Q: What is the starting design, and how does it sit on its target?

A: It is a nanobody directed at an F-box associated domain-containing protein from Caenorhabditis remanei, and it has no reliably predicted position on that target. All structures and outcomes here are computed, and none has been tested experimentally.

Q: Here is the target: MEIDCKSVVLRKNLIWDMKWNVFLQKWIAMETNQNLEYLELDHRELNVFRHRVLYGIPHEVVDEGVKRVLKIRSDATQEIRGGIDIKRIDGKTATFFEYRTTRIQFLAMSVH

And the starting binder: EVQLVESGGGLVQAGGSLRLSCVASGITIKNDIMAWYRQPPGNERDWVATIYKSKTYYADSVKGRFTVSRDNAKNTLYLQMNSLEPEDTATYYCWDYSNNIWGQGTLVTVSS

Co-folded model of the target and the binder:
Amino acid sequence: MEIDCKSVVLRKNLIWDMKWNVFLQKWIAMETNQNLEYLELDHRELNVFRHRVLYGIPHEVVDEGVKRVLKIRSDATQEIRGGIDIKRIDGKTATFFEYRTTRIQFLAMSVH
Amino acid sequence: EVQLVESGGGLVQAGGSLRLSCVASGITIKNDIMAWYRQPPGNERDWVATIYKSKTYYADSVKGRFTVSRDNAKNTLYLQMNSLEPEDTATYYCWDYSNNIWGQGTLVTVSS
Repeated sequence: MEIDCKSVVLRKNLIWDMKWNVFLQKWIAMETNQNLEYLELDHRELNVFRHRVLYGIPHEVVDEGVKRVLKIRSDATQEIRGGIDIKRIDGKTATFFEYRTTRIQFLAMSVH
Repeated sequence: EVQLVESGGGLVQAGGSLRLSCVASGITIKNDIMAWYRQPPGNERDWVATIYKSKTYYADSVKGRFTVSRDNAKNTLYLQMNSLEPEDTATYYCWDYSNNIWGQGTLVTVSS
């Protein structure tokens, strides 16, 4: 079986900001989705996401000069510049970043 | 007005012990997610330990050697560090995740 149950792709689902905020708060407290490593969200600009979804959640806006190799779907990795980091209570970091292809744009979350 | 103040750092021989304290003022920490981080010289801050409600979480590198605890009457977070190794040399920071407040840090140097 080759399915990676640690990845969720929600790019075409509309999930309003409060539901995403609650989802993230539960993940931070390790109440749900503890094995999640990668998540694709509705297409939004990263700064809009920060303002509307991350309210009340401590986060760091990572400088664009900082490069990291982060997991994406299908066990692949990609070099990502900057992003926004949040911390889970066990010390893991989730990084939000904009991901673009020639056909689609979305936000992704990678846990590391 | 709101402050976290760490203390208890210093120079210690490998194999020794130290207890760090983090005294909170202007806020009450008993229901907060509270964490210890450390920043080795020339490196980024690394997660060490977290306490939330009745649960504690530890980085693999310190598990079994370090114990995080909280004294609610004194509004103080503690980190008991045993079996110290040179790799534990760092500035240790207290973090109130719930209010997103960091202390100023206390330096721990472990000599061989």

Numbering is sequential along each chain, with no antibody scheme. Which direction does predicted binding move with Y52M, in the binder's CDR2 loop?

A: Downward. Methionine trades an aromatic ring for a flexible, nonpolar chain. Neither version docks convincingly, so no contact explains the drop, and the starting sequence remains the working design.

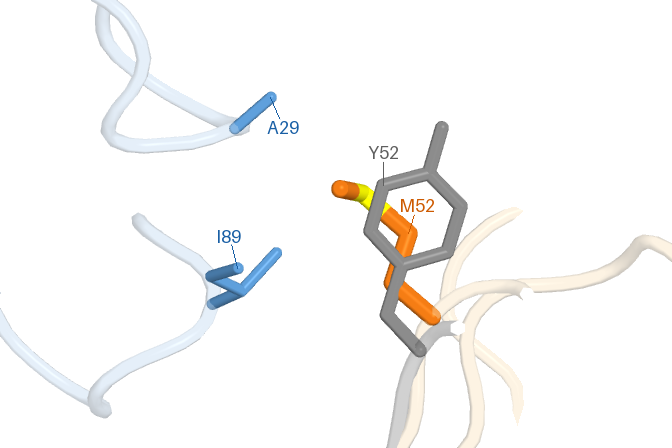
Y52M near target A29 and I89, with the old side chain in gray, the new one in orange and target residues in blue. Only one of the repeated predictions is pictured each time, with dashes for its possible hydrogen bonds; some don't hold up in repeat predictions, and the text doesn't count them.

Q: Tell me if T50N/Y52K/Y57L/Y97H compromises predicted binding.

A: Yes, it is compromised. Three replacements fall in CDR2 and one in CDR3, together removing three tyrosines. The binder's placement is still uncertain, and no single change can be blamed. All four are dropped.

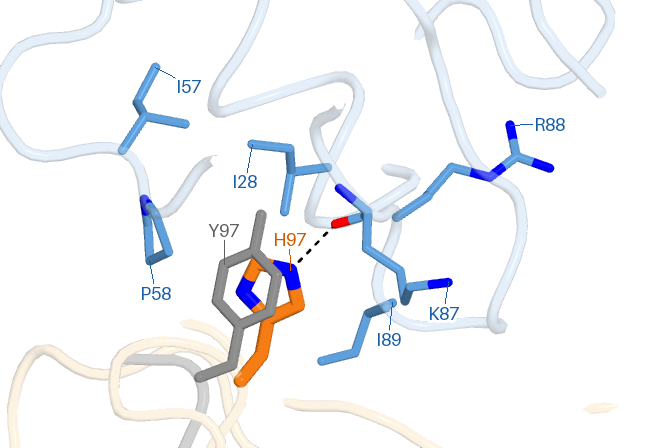
Y97H near target I28, P58, K87 and I89.

Q: Had the binder carried T50D, would it be expected to hold the target more firmly?

A: No, less firmly. Aspartate adds a negative charge to CDR2, but without a dependable pose the contacts offer no explanation. T50 stays.

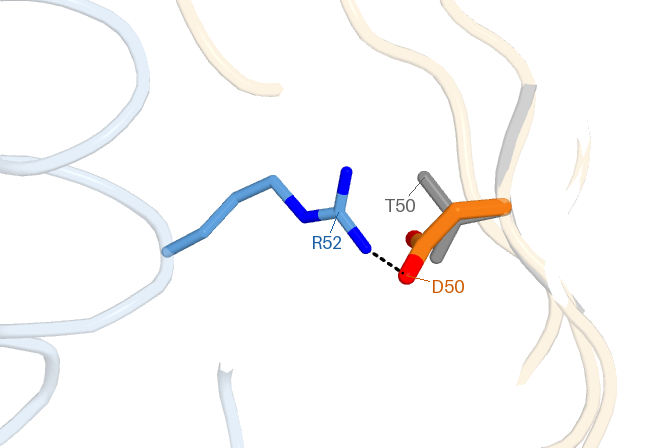
T50D near the target's own R52, with the two binders superimposed.

Q: Does Y52R reduce the binder's predicted affinity?

A: No, it raises it. The binder now takes a definite position, with R52 forming a salt bridge to target E31. Methionine could not offer that pairing of opposite charges, which plausibly anchors CDR2. Y52R enters the working design.

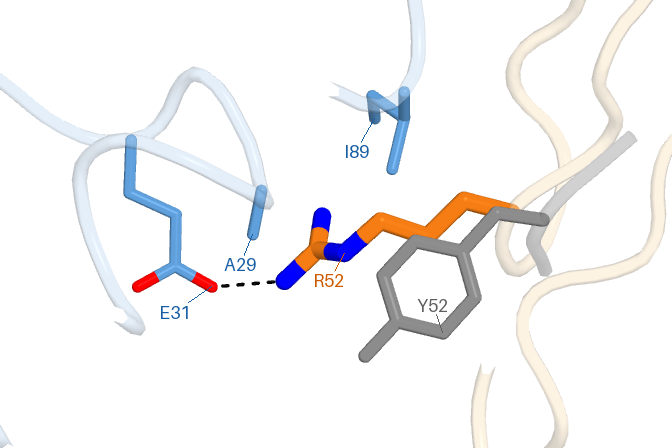
Y52R near target A29, E31 and I89.

Q: Which way does modelled binding go with N100G, in CDR3?

A: Sharply downward. Binder N100 rests against target P58, and with glycine the pose is no longer trustworthy. Losing the side chain removes that contact and may also loosen CDR3. N100 is retained.

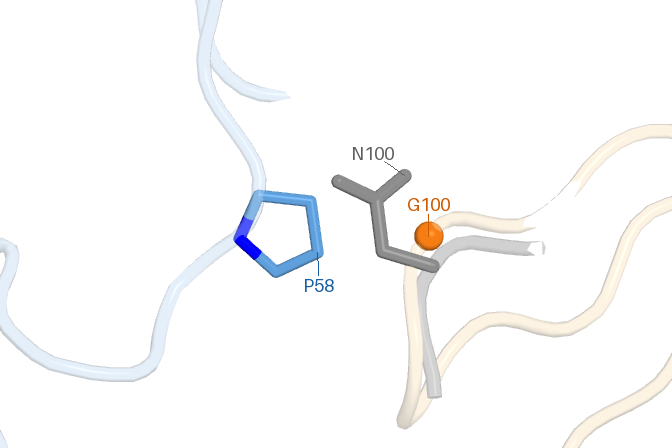
N100G, superimposed on the earlier pose, near target P58.

Q: Tell me whether Y57R, in CDR2, weakens predicted binding.

A: It doesn't; it strengthens it greatly. The tyrosine lies against target M30 and I89. Arginine still touches M30 and adds hydrogen bonds to the backbone of M30 and E31, a loop whose polar atoms suit a hydrogen-bond donor.

The pose shifts too. Binder I33 gains contact with target Q25 and I28, and binder A35 with I89. Meanwhile binder W47 leaves target G91, W95 leaves K87, and T50 loses its bond to the I89 backbone. The gain may reflect this whole reseating, and Y57R is carried forward.

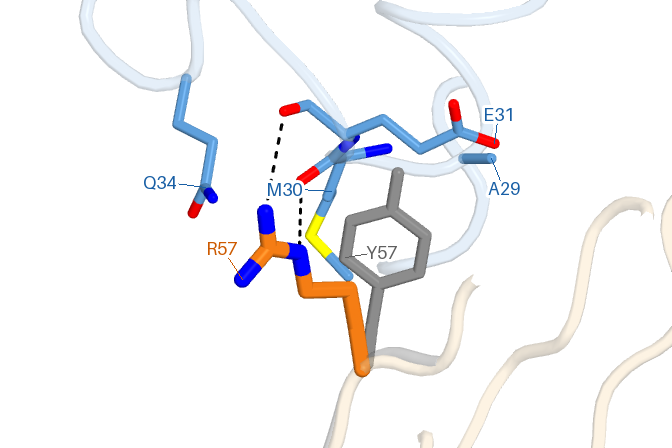
Y57R near target A29, M30, E31 and Q34, with the two binders superimposed.

Q: With I33Q in CDR1, would the modelled grip be firmer?

A: No, less firm. Binder I33 nestles against Q25, I28 and A29 on a target helix. Glutamine still touches I28 and A29, and hydrogen-bonds to Q25 and to the backbone of Q25 and A29, while binder W47 loses target I89. The new bonds apparently do not repay putting a polar group on a largely nonpolar patch, so isoleucine stays.

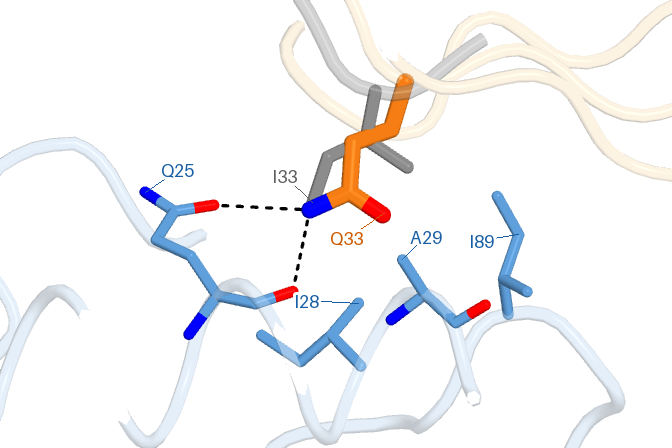
I33Q near target Q25, I28, A29 and I89.

Q: Does Y97D, in CDR3, lower the computed affinity?

A: Yes, by a lot. Binder Y97 touches target I28, P58, K87 and I89, and hydrogen-bonds to the K87 backbone. With aspartate, no reliable pose remains. A short, charged side chain probably cannot replace a ring spanning so much nonpolar surface, even with a lysine nearby. Y97 is kept.

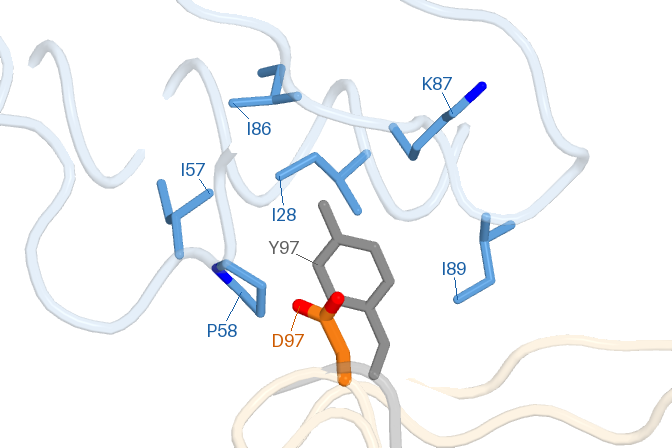
Y97D, superimposed on the earlier pose, near target I28, P58, K87 and I89.

Q: Where does predicted binding head with I33D?

A: Steeply downward. Isoleucine's fit against target Q25, I28 and A29 gives way to uncertain docking. Aspartate fares worse than glutamine did, consistent with a charge being even costlier to bury here than a neutral polar group. The working design is unchanged.

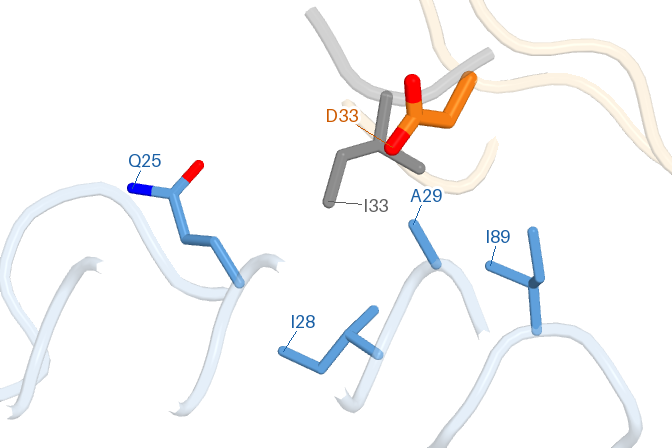
I33D near target Q25, I28, A29 and I89.

Q: Tell me if R57N compromises modelled binding.

A: No, it is essentially intact. Asparagine keeps the contact with target M30 and the hydrogen bond to its backbone, losing the bond to E31. This suggests that reaching the M30 backbone matters more than a positive charge. With no clear gain, R57 stays.

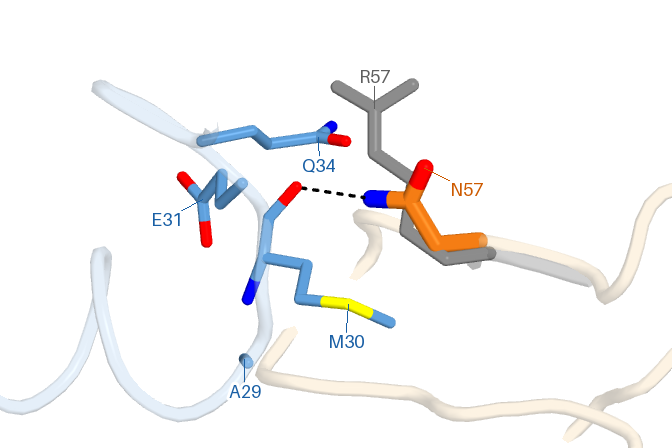
R57N near target A29, M30, E31 and Q34.

Q: Had CDR2 carried K55I, would the predicted hold be tighter?

A: No, looser. Both side chains touch target E31, but isoleucine gives that acidic residue a purely nonpolar neighbor, probably a poorer match. Binder I33 also loses contact with target Q25. The variant is set aside.

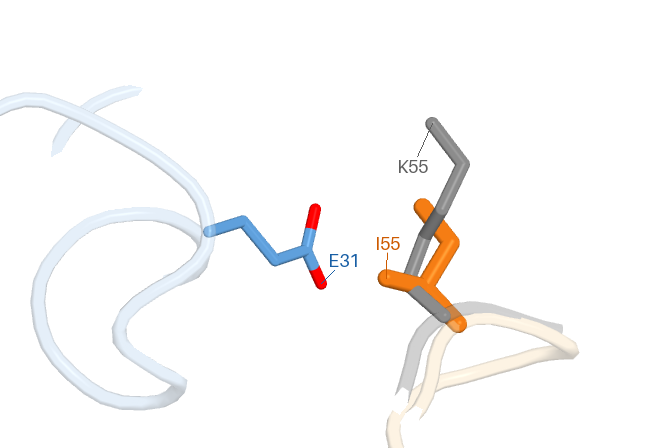
K55I near target E31.

Q: Does R52N reduce the expected affinity?

A: Yes, severely. Binder R52 now lies along target Q25, A29 and E31 and forms the salt bridge to E31. Short, neutral asparagine can supply neither the reach nor the charge, which may be why the binder no longer settles in a clear position. R52 remains.

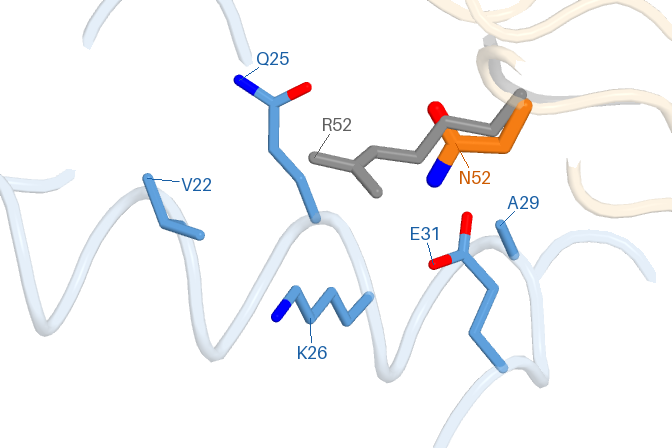
R52N, superimposed on the earlier pose, near target Q25, A29 and E31.

Q: Which direction does computed binding take with T28S/K30S/R52K/R57Y?

A: Far downward. Binder positions 28 and 30, in CDR1, have no consistent target contact before or after. K52 preserves the salt bridge to target E31 but not arginine's other contacts, and Y57 returns to target M30 and I89 without the backbone bonds.

The pose shifts, largely undoing the Y57R rearrangement: binder I33 leaves target Q25 and I28, A35 leaves I89, and the older W47 and T50 contacts return. That makes R57Y a suspect, though this variant does not isolate it. None of the four is kept.

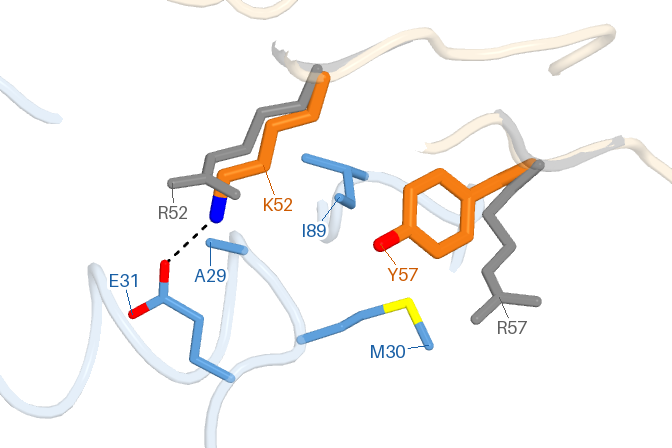
R52K and R57Y near target A29, M30, E31 and I89, with the two binders superimposed.

Q: Tell me whether R52W harms predicted binding.

A: Yes, badly. Tryptophan offers a broad surface but cannot form arginine's salt bridge to target E31, and the docking becomes unreliable. In this sequence, that charge pair seems hard to spare. Arginine stays in the working design.

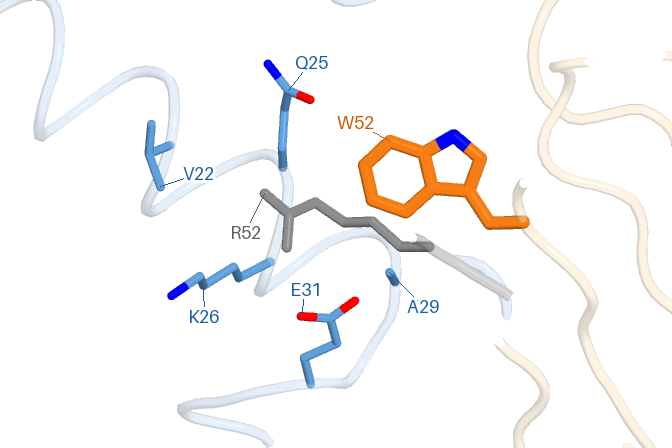
R52W near target Q25, K26, A29 and E31.

Q: Would the binder be predicted to hold on more firmly with D32N, in CDR1?

A: Yes, more firmly. Neither residue makes lasting contact with the target, so contacts do not explain the gain. Removing a negative charge might act indirectly, but that is conjecture. D32N joins the working design.

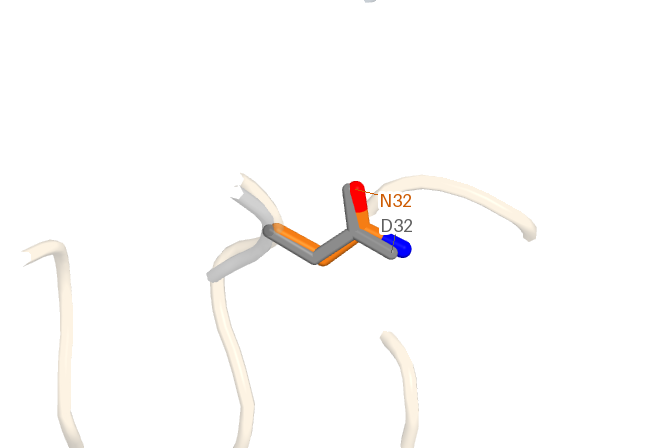
D32N, with no target residue close enough to be drawn.

Q: Does T50K/R52W/S54T/S98N reduce the modelled affinity?

A: No, it raises it. Binder K50 keeps threonine's contacts with target A29 and I89, and adds a hydrogen bond to the A29 backbone and a salt bridge to E31. W52 gives up its predecessor's salt bridge but covers target Q25, K26, A29 and E31. T54, like the serine, has no stable contact. In CDR3, where S98 only grazes target G56 and P58, N98 hydrogen-bonds to Q25 and the G56 backbone.

Elsewhere, binder Y37 gains a bond to the target's G91 backbone, and I33 gains contact with A29 while leaving Q25. Binder W47 loses I89, and R57 loses its bond to E31.

Since R52W alone fared so poorly, a reasonable reading is that K50 takes over the charge pairing and frees position 52 to lie against the helix. No replacement can be credited individually, and all four are carried forward.

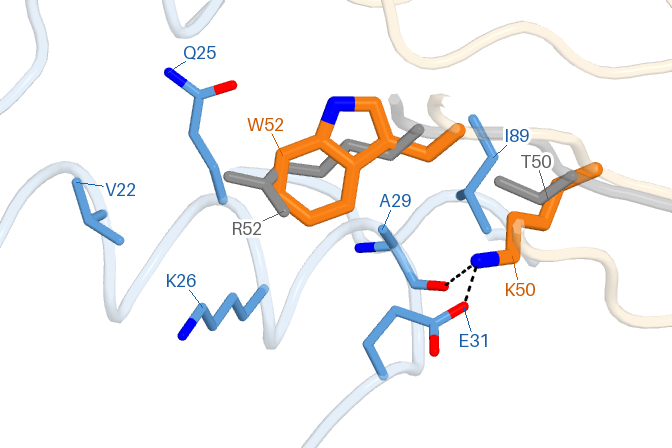
R52W and T50K near target Q25, K26, A29, E31 and I89.

Q: Which way does predicted binding move with K50W?

A: Strongly downward. Tryptophan cannot reproduce lysine's salt bridge to target E31, and its bulk may crowd the space by A29 and I89. No credible pose survives, which fits the idea that K50 now supplies the charge anchor. Lysine is retained.

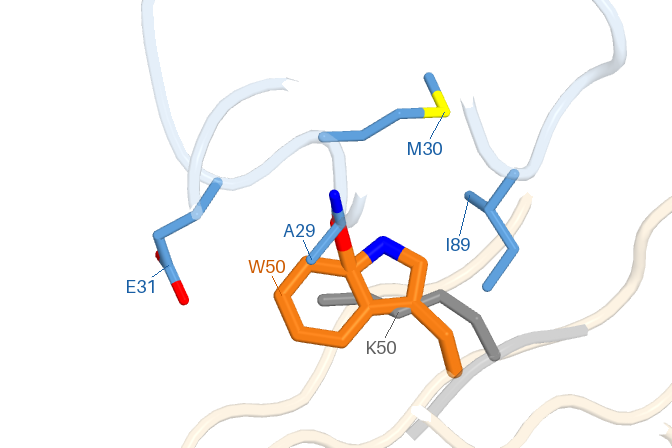
K50W near target A29, M30, E31 and I89.

Q: Tell me if K55N compromises computed binding.

A: No, it stays about level. Asparagine touches target E31, as lysine does, and adds a hydrogen bond to it. Given the loss with isoleucine, this position seems to want polarity without requiring charge. K55 stays.

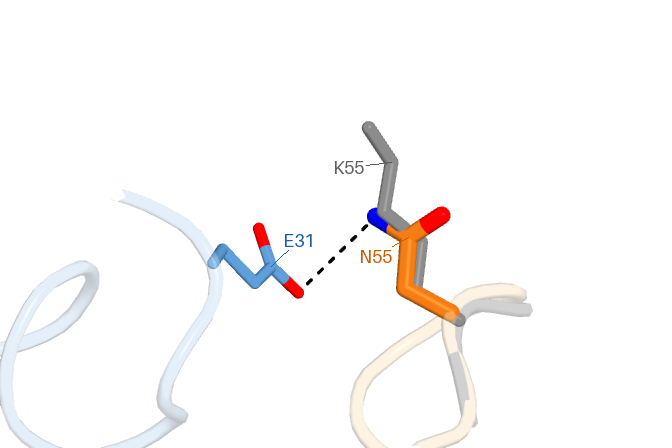
K55N near target E31.

Q: Which design comes out best overall?

A: The one carrying D32N/T50K/Y52W/S54T/Y57R/S98N relative to the start. It has a confidently modelled interface and is predicted to bind far better than the starting nanobody.

Its sequence is: EVQLVESGGGLVQAGGSLRLSCVASGITIKNNIMAWYRQPPGNERDWVAKIWKTKTRYADSVKGRFTVSRDNAKNTLYLQMNSLEPEDTATYYCWDYNNNIWGQGTLVTVSS

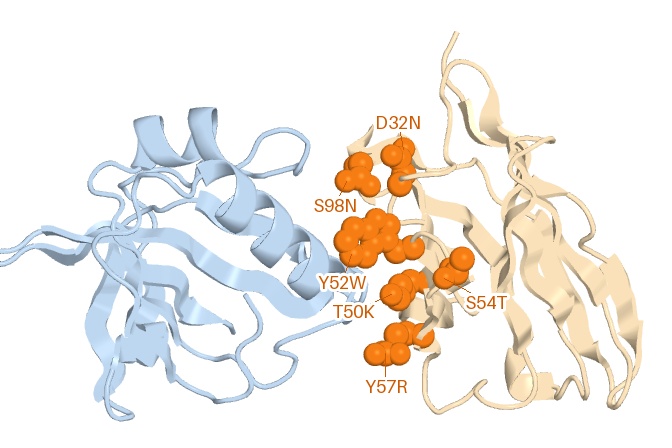
The final complex, with the target in pale blue, the binder in pale orange and side chains that differ from the start as orange spheres.

Q: What does this target want from a binder?

A: The predictions favor a positive side chain paired with target E31, supplied by binder R52, or by K50 when tryptophan at 52 covers the neighboring helix. Around that loop they favor polar residues: lysine or asparagine at binder 55, and arginine or asparagine at 57 to bond with the target's M30 backbone.

They also favor nonpolar cover for target I28, A29, P58 and I89, chiefly from binder I33 and the aromatic Y97, with A35 and W95 also meeting I89. At the edges, binder N100 rests on target P58, N98 bonds to Q25 and the G56 backbone, and framework Y37 and W47 engage the stretch from I89 to G91. Asparagine is preferred to aspartate at binder 32, for reasons the contacts do not reveal.

The predictions argue against leaving target E31 without a salt bridge, and against glutamine or aspartate at binder 33, aspartate at 97, isoleucine at 55, glycine at 100 and a return to tyrosine at 57. Extra hydrogen bonds alone do not ensure better predicted binding, and a residue such as W52 has to be judged together with its neighbors.